The target is the bacterial RNA-binding protein KhpA: MLREFLEASVRALVDDHEAIHIEEERNGSLLRYRIRVADADRGRVIGKNGRIINALRTVGQAVGSKNRVRVQILVITEEAQPAAAETESEA

The starting binder is an antibody Fv: VH: QVQLVQSGAEVKKPGASVKVSCKASGYIFLLSVVEWVRQAPRQGLEWMGEIYPVSGLIRLNQKFKDRVTMTRDTSTSTVYMELSSLRSEDTAVYYCARDDGVSYLTYWGQGTLVTVSS VL: DIVMTQTPLSLSVTPGQPASISCRSSQSLGKSKNNFGLYWYLHKPGQPPQLLIYEISNRASGVPDRFSGSGSGTDFTLKISRVEAEDVGVYYCMQLYQLPNTFGGGTKVEIK

In silico complex, binder last:
């Protein structure tokens, strides 16, 4: 459910649909999504002052708390290694 | 800089309540889960629960479920933890902590000493 | 609740020597090293706890490379390759696999 919501949302926001890749990983009480998009589209997913990515994270946190899982949603740059930490610092 | 600033030390009598505040700055308040951890004298760390500031939803350690309330005020970027029906074993330093979106319990407040004595 | 058991309870180390701290969980914290639920903290005197290692083996920002974490399943280890004076404090493991999150009992590290 949340994966499909993120896919539809990101697809609606970006120009390069072929570059969209969303990784989902679950361990215990943690559910993690890593969103990759073309570099030119990254700003569209993040939005001004992070407003777009924060809206996606808001939905994710609400779904997560209802289902007793912690949800992380990360936007990955092409050069992010370890990608999660650097992506978070830009939000 | 991410900062969590907590309210000052409190001395309470058994049966009373205490409300500790935790003001966040340097990060978007609504995005972080804020967690509460305490440490009694000469003991280890104990997770009390968490609040999701975006929704106000809370998840509590069952041990504290009937005595703890957590709230937030989005206009001041502040969360609160209130512990009621205080007992002497509730004497502890209470910490708020938040994630950085990658890891949990990453940034910690300075701690608030609550002393419960008769 | 998942019980986290740390050994040793205390450790007295000559500066420059290695130290190793063990953490064992009462149930598996997942099957993959890239997953997830084991964290290490240092609680120095007079300071709030400080995140050292997240997700078994990833150093937090600003943590020196003399700290490393490893393990899987139920057995986890924090190693300090060369203990320095600023490393004094109590080390805690924490599981973030299942609520309530739980900490180990702590390992006090002191300098001889």
């Amino acid at each position: 459910m949340l994966r499909e919501f993120l896919e539809a949302s990101v697809r609606a926001l970006v120009d390069d649909h072929e570059a969209i890749h969303i990784e989902e990983e679950r361990n215990g009480s943690l559910l993690r999504y890593r969103i990759r998009v073309a570099d030119a589209d990254r700003g569209r997913v993040i939005g001004k002052n992070g407003r777009i990515i924060n809206a996606l994270r808001t939905v994710g946190q609400a779904v997560g708390s209802k289902n007793r899982v912690r949800v992380q949603i990360l936007v990955i740059t092409e050069e992010a290694q370890p990608a999660a930490a650097e992506t978070e610092s830009e939000a | 800089q991410v900062q969590l600033v907590q309210s000052g030390a409190e001395v309470k009598k058994p049966g009373a309540s205490v409300k500790v505040s935790c003001k966040a700055s340097g990060y978007i308040f609504l995005l972080s889960v804020v967690e509460w951890v305490r440490q009694a004298p000469r003991q280890g760390l104990e997770w009390m629960g968490e609040i999701y500031p975006v929704s106000g939803l809370i998840r509590l350690n069952q041990k504290f479920k009937d005595r703890v309330t957590m709230t937030r005020d989005t206009s001041t970027s502040t969360v609160y933890m209130e512990l009621s029906s205080l007992r002497s074993e509730d004497t502890a330093v209470y910490y708020c902590a938040r994630d950085d979106g990658v890891s949990y319990l990453t940034y910690w407040g300075q701690g608030t000493l609550v002393t419960v004595s008769s | 609740d998942i019980v986290m058991t740390q050994t040793p309870l205390s450790l007295s180390v000559t500066p420059g020597q290695p130290a190793s701290i063990s953490c064992r969980s009462s149930q598996s914290l997942g099957k993959s090293k890239n997953n997830f639920g084991l964290y290490w903290y240092l609680h120095k005197p007079g300071q709030p706890p400080q995140l050292l290692i997240y997700e078994i083996s990833n150093r937090a920002s600003g943590v020196p490379d003399r700290f490393s974490g490893s393990g899987s399943g139920t057995d986890f280890t924090l190693k300090i390759s060369r203990v320095e004076a600023e490393d004094v404090g109590v080390y805690y493991c924490m599981q973030l696999y299942q609520l309530p999150n739980t900490f180990g009992g702590g390992t006090k590290v002191e300098i001889k």

The site on KhpA has two parts. The heavy chain lies along a helix carrying Asn54 through Lys66, while the light chain covers a hairpin from Glu25 to Arg32. Both reach the target's Arg70, on a strand. Numbering runs sequentially along each chain.

All structures and binding effects here are computed predictions, and experiments might show something different. Each round makes one replacement in the parent, the best design so far.

## Round 1: heavy-chain Y104S

Heavy-chain Tyr104, in CDR-H3, rests against the target's Leu30, Arg70 and Gln72. What happens with serine there?

Y104S is predicted to be harmful, and the parent stays. The variant cannot be placed on KhpA with confidence. A small polar side chain may be a poor match for this partly greasy patch.

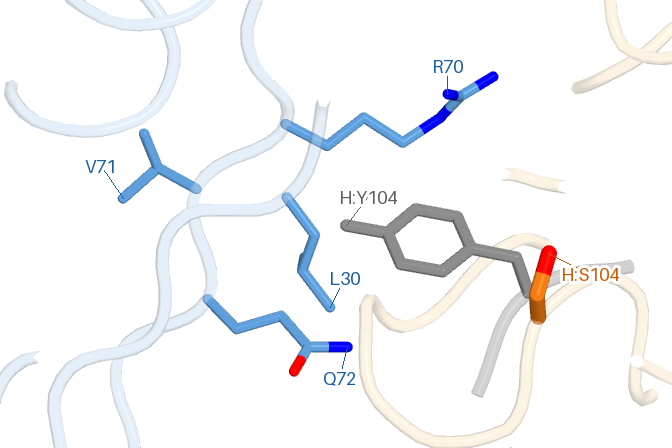
Heavy-chain Y104S laid onto the parent's pose, with the old side chain gray, the new one orange, and target Leu30, Arg70, Val71 and Gln72 blue. In every panel, a dashed line is a polar contact in that particular model; the text follows the consensus of the predictions, so the two can differ.

## Round 2: light-chain L99D

Light-chain Leu99, in CDR-L3, only grazes the target's Arg68 and Arg70. How does a negatively charged aspartate fare?

L99D comes out level in the prediction and is not kept. The aspartate brushes target Ser29 and pairs with neither arginine, suggesting that a nearby opposite charge is not enough.

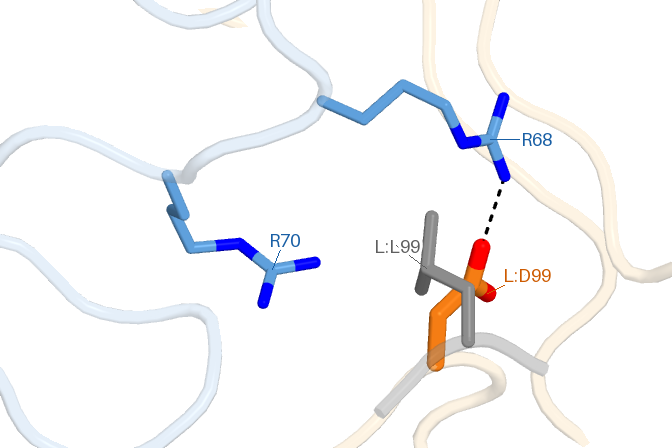
Light-chain L99D with target Arg68 and Arg70.

## Round 3: light-chain Y97L

In CDR-L3, light-chain Tyr97 covers target Asn27 and Gly28, and its backbone hydrogen-bonds to Ser29. What does leucine do in its place?

Y97L comes out far behind in the prediction and is dropped. No reliable bound arrangement emerges. The flat ring probably fits the hairpin turn, and steadies those backbone bonds, in a way that branched leucine cannot.

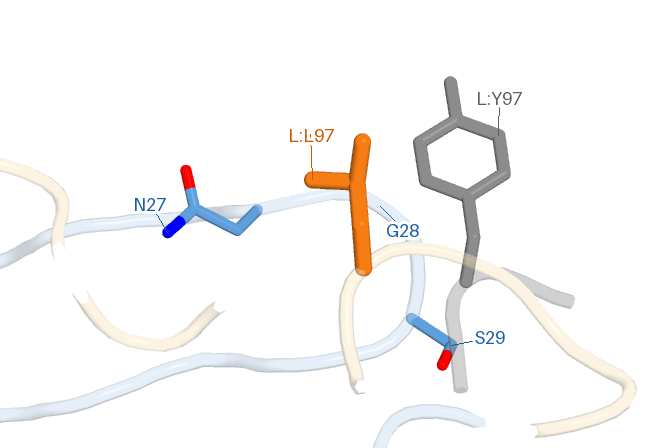
Light-chain Y97L with target Asn27, Gly28 and Ser29.

## Round 4: light-chain F36D

Light-chain Phe36, in CDR-L1, lies across target Glu25, Asn27, Leu30 and Arg32. What if it becomes aspartate?

The replacement is predicted to be harmful, so phenylalanine stays. The variant's position on the target is uncertain. Aspartate likely gives up broad packing, and Glu25 could repel it even with Arg32 nearby.

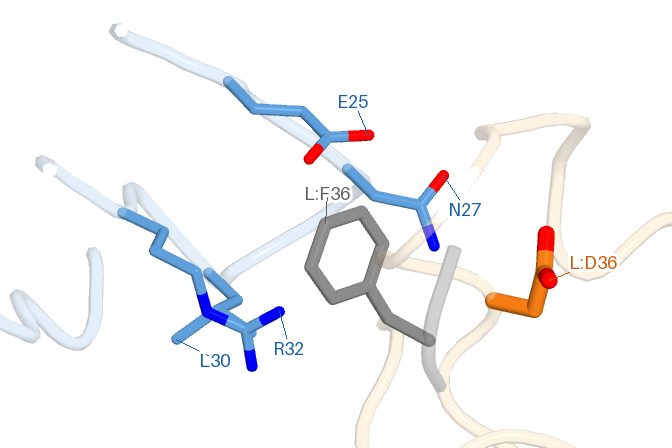
Light-chain F36D laid onto the parent's pose, with target Glu25, Asn27, Leu30 and Arg32.

## Round 5: heavy-chain Y104F

Back at heavy-chain Tyr104, against target Leu30, Arg70 and Gln72, what follows from removing just the hydroxyl?

Y104F is predicted to be harmless but no better, and the parent stands. Phenylalanine touches the same residues, so the hydroxyl appears dispensable.

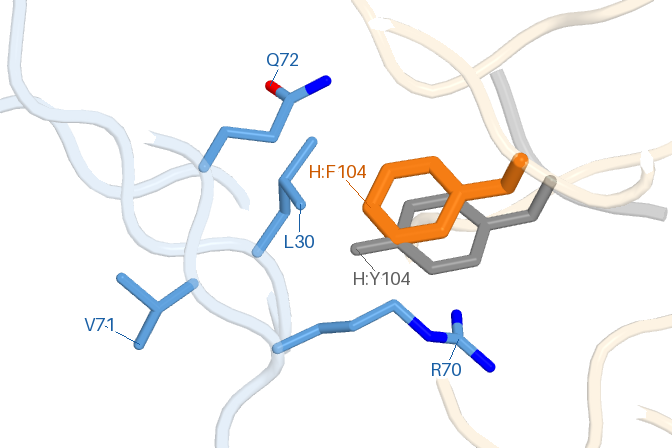
Heavy-chain Y104F with target Leu30, Arg70, Val71 and Gln72.

## Round 6: heavy-chain V33T

Heavy-chain Val33, in CDR-H1, scarcely reaches target Gln61. Does threonine, similar in shape but polar, change anything?

The prediction is about even, and valine remains. Threonine finds no lasting partner on KhpA, which may be why its hydroxyl adds nothing.

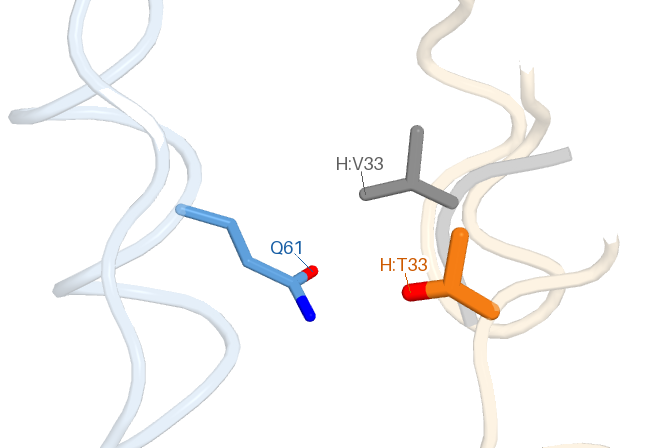
Heavy-chain V33T with target Gln61.

## Round 7: heavy-chain Y104P

Proline restricts a loop's backbone. How does it compare with heavy-chain Tyr104 and its packing on target Leu30, Arg70 and Gln72?

Y104P is predicted to be harmless, though it is not adopted. Proline only skims Arg70, so contacts do not explain why it is tolerated when serine is not. Perhaps either an aromatic ring or a stiffer backbone can keep CDR-H3 in shape.

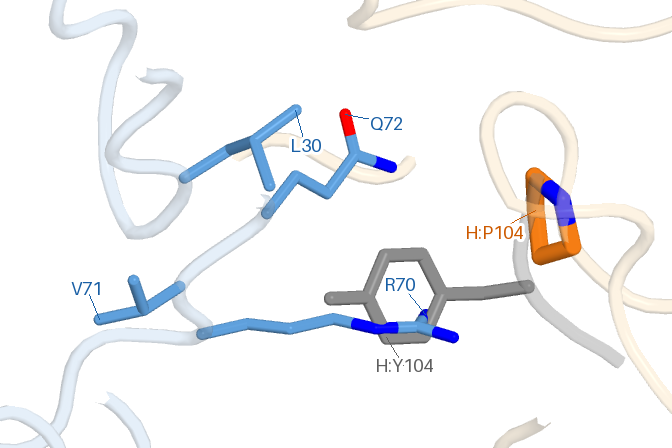
Heavy-chain Y104P with target Leu30, Arg70, Val71 and Gln72.

## Round 8: heavy-chain V102Y

Heavy-chain Val102, in CDR-H3, hydrogen-bonds through its backbone to target Gln72. What comes of a much larger tyrosine?

V102Y roughly ties with the parent in the prediction and is set aside. Tyrosine leans on target Leu74, but the backbone bond disappears, so gain and loss may cancel.

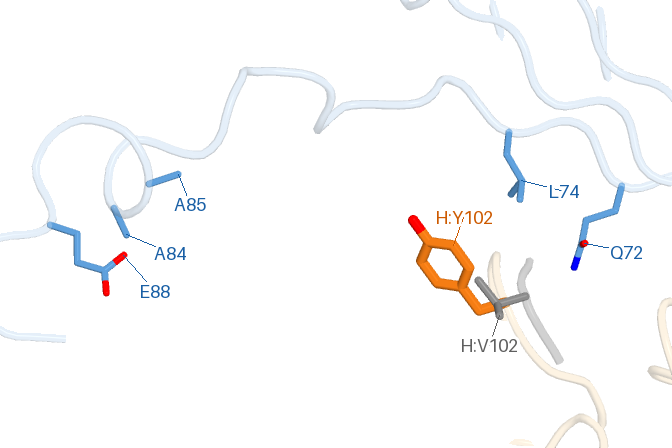
Heavy-chain V102Y with target residues including Gln72 and Leu74.

## Round 9: heavy-chain E35S

Heavy-chain Glu35, in CDR-H1, forms a salt bridge with target Arg70. What is the effect of a neutral serine?

This replacement is predicted to be harmless, with no gain to carry forward. Serine makes no stable contact with KhpA. Heavy-chain Glu50 still pairs with Arg70 and probably makes the lost bridge redundant.

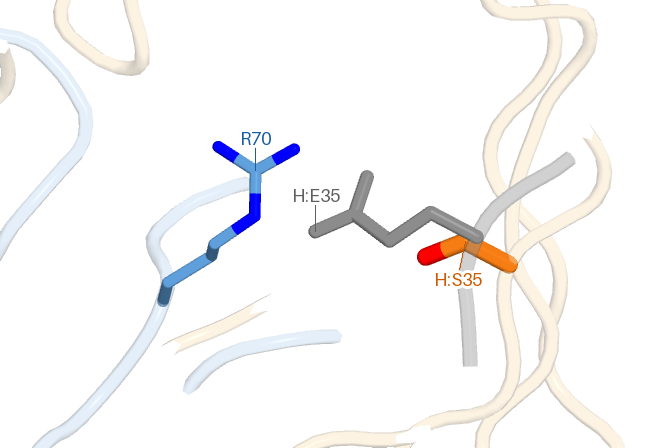
Heavy-chain E35S with target Arg70.

## Round 10: light-chain L29T

Light-chain Leu29, in CDR-L1, meets target Asn27 through a backbone hydrogen bond. How does threonine do here?

In the prediction, L29T comes out far behind, and leucine stays. The variant has no convincing docked position. A backbone contact alone does not explain this; the leucine side chain may anchor the loop that also carries light-chain Phe36.

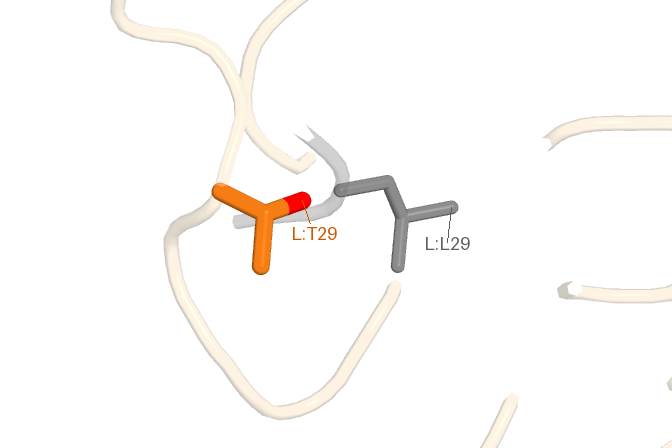
Light-chain L29T laid onto the parent's pose, with no target residue close enough to draw.

## Round 11: heavy-chain G101Q

Heavy-chain Gly101, in CDR-H3, has only faint contact with target Gln72 and Leu74. What happens when it becomes glutamine?

G101Q is predicted to be helpful and becomes the parent. Glutamine lies against target Arg57 and hydrogen-bonds to it. The benefit likely comes from a side chain long enough to reach the helix, with an amide suited to arginine's hydrogen-bond donors.

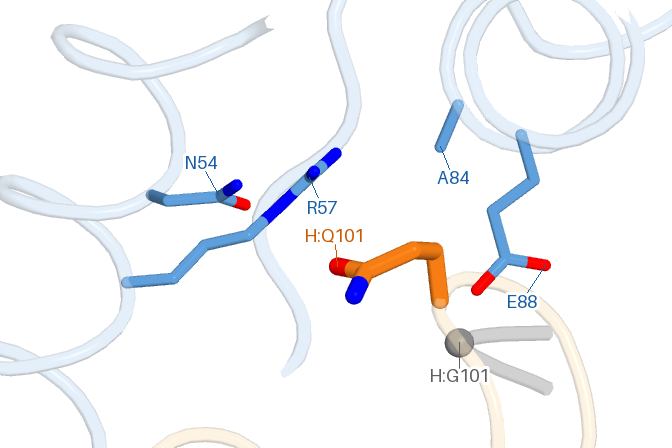
Heavy-chain G101Q with target residues including Asn54 and Arg57.

## Round 12: heavy-chain V54I

In the new parent, heavy-chain Val54 of CDR-H2 sits against target Gln61 and Ala62. Does isoleucine's extra carbon matter?

V54I comes out level in the prediction and is not retained. Isoleucine touches target Thr58 instead, apparently moving the contact along the helix without improving it.

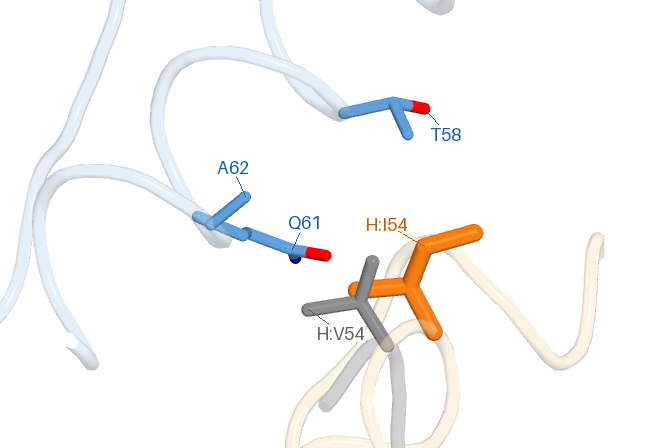
Heavy-chain V54I with target Thr58, Gln61 and Ala62.

## Round 13: heavy-chain I28V

Heavy-chain Ile28, in CDR-H1, rests on target Asn54. What if it is shortened to valine?

The trim is predicted to be harmless, and the parent is unchanged. Valine has no persistent contact with KhpA, suggesting that this touch contributes little.

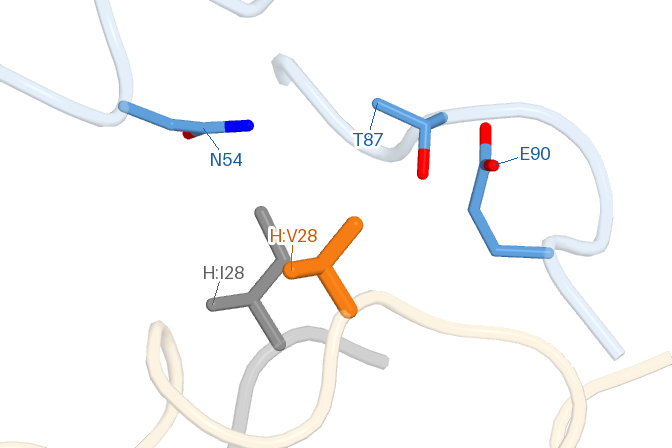
Heavy-chain I28V with target Asn54, Thr87 and Glu90.

## Round 14: light-chain L99Y

Light-chain Leu99 now lightly brushes target Ser29 and Arg70. How does tyrosine fare at this CDR-L3 position?

L99Y comes out ahead in the prediction and joins heavy-chain G101Q in the parent. Tyrosine packs against both residues and hydrogen-bonds to Arg70. Nearby, light-chain Leu96 gains contact with target Leu30. A long aromatic side chain with a polar tip seems to fill space that neither leucine nor aspartate does.

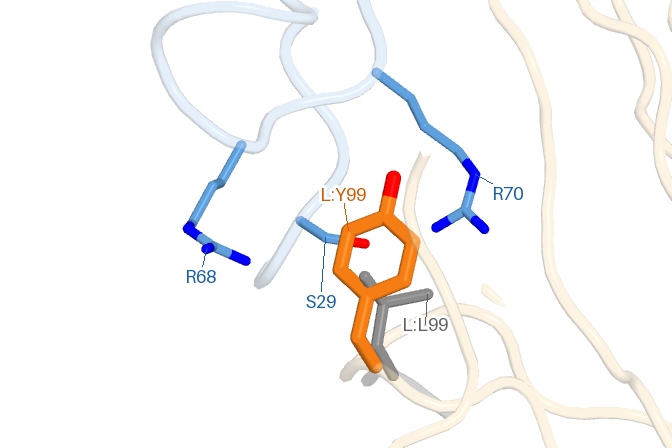
Light-chain L99Y with target Ser29, Arg68 and Arg70.

## Round 15: heavy-chain S55T

Heavy-chain Ser55, in CDR-H2, just grazes target Ser65. What does threonine's added methyl group do?

S55T is predicted to be helpful and is kept. Threonine nestles against target Ala62 and hydrogen-bonds to Ser65. Heavy-chain Leu31 and Val54 also gain helix contacts, although heavy-chain Val102 loses its bond to target Gln72. The methyl probably adds packing while orienting the hydroxyl.

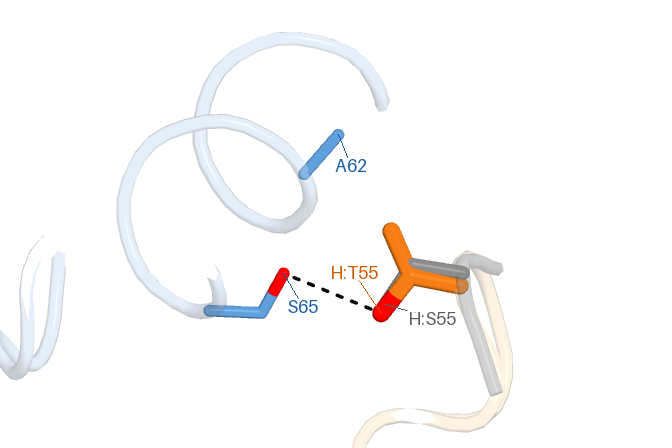
Heavy-chain S55T with target Ala62 and Ser65.

## The resulting design

The best design carries heavy-chain S55T and G101Q with light-chain L99Y: VH: QVQLVQSGAEVKKPGASVKVSCKASGYIFLLSVVEWVRQAPRQGLEWMGEIYPVTGLIRLNQKFKDRVTMTRDTSTSTVYMELSSLRSEDTAVYYCARDDQVSYLTYWGQGTLVTVSS VL: DIVMTQTPLSLSVTPGQPASISCRSSQSLGKSKNNFGLYWYLHKPGQPPQLLIYEISNRASGVPDRFSGSGSGTDFTLKISRVEAEDVGVYYCMQLYQYPNTFGGGTKVEIK

It comes out far ahead of the start in the prediction, with moderate confidence in the modelled interface.

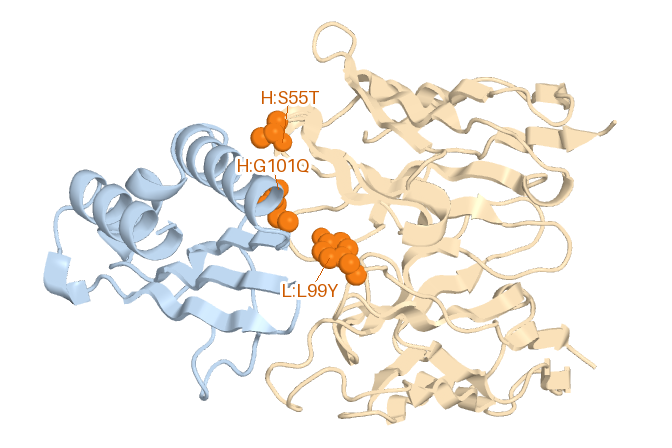
The whole final complex, with KhpA pale blue, the binder pale orange and side chains that differ from the start as orange spheres.

## What KhpA wants from a binder

At the target's hairpin, the predictions favor aromatic rings at light-chain positions 36 and 97, along with light-chain Leu29, probably as loop support. Around target Arg70, they favor light-chain Tyr99, alongside a salt bridge from heavy-chain Glu50 and a hydrogen bond from light-chain Asn101, though those last two are untested. On the helix, they favor neutral side chains that both pack and hydrogen-bond: heavy-chain Gln101 for target Arg57, and heavy-chain Thr55 for target Ala62 and Ser65.

The predictions argue most strongly against light-chain Y97L and L29T, and also against light-chain F36D. Heavy-chain position 104 accepts tyrosine, phenylalanine or proline, but serine is best avoided there.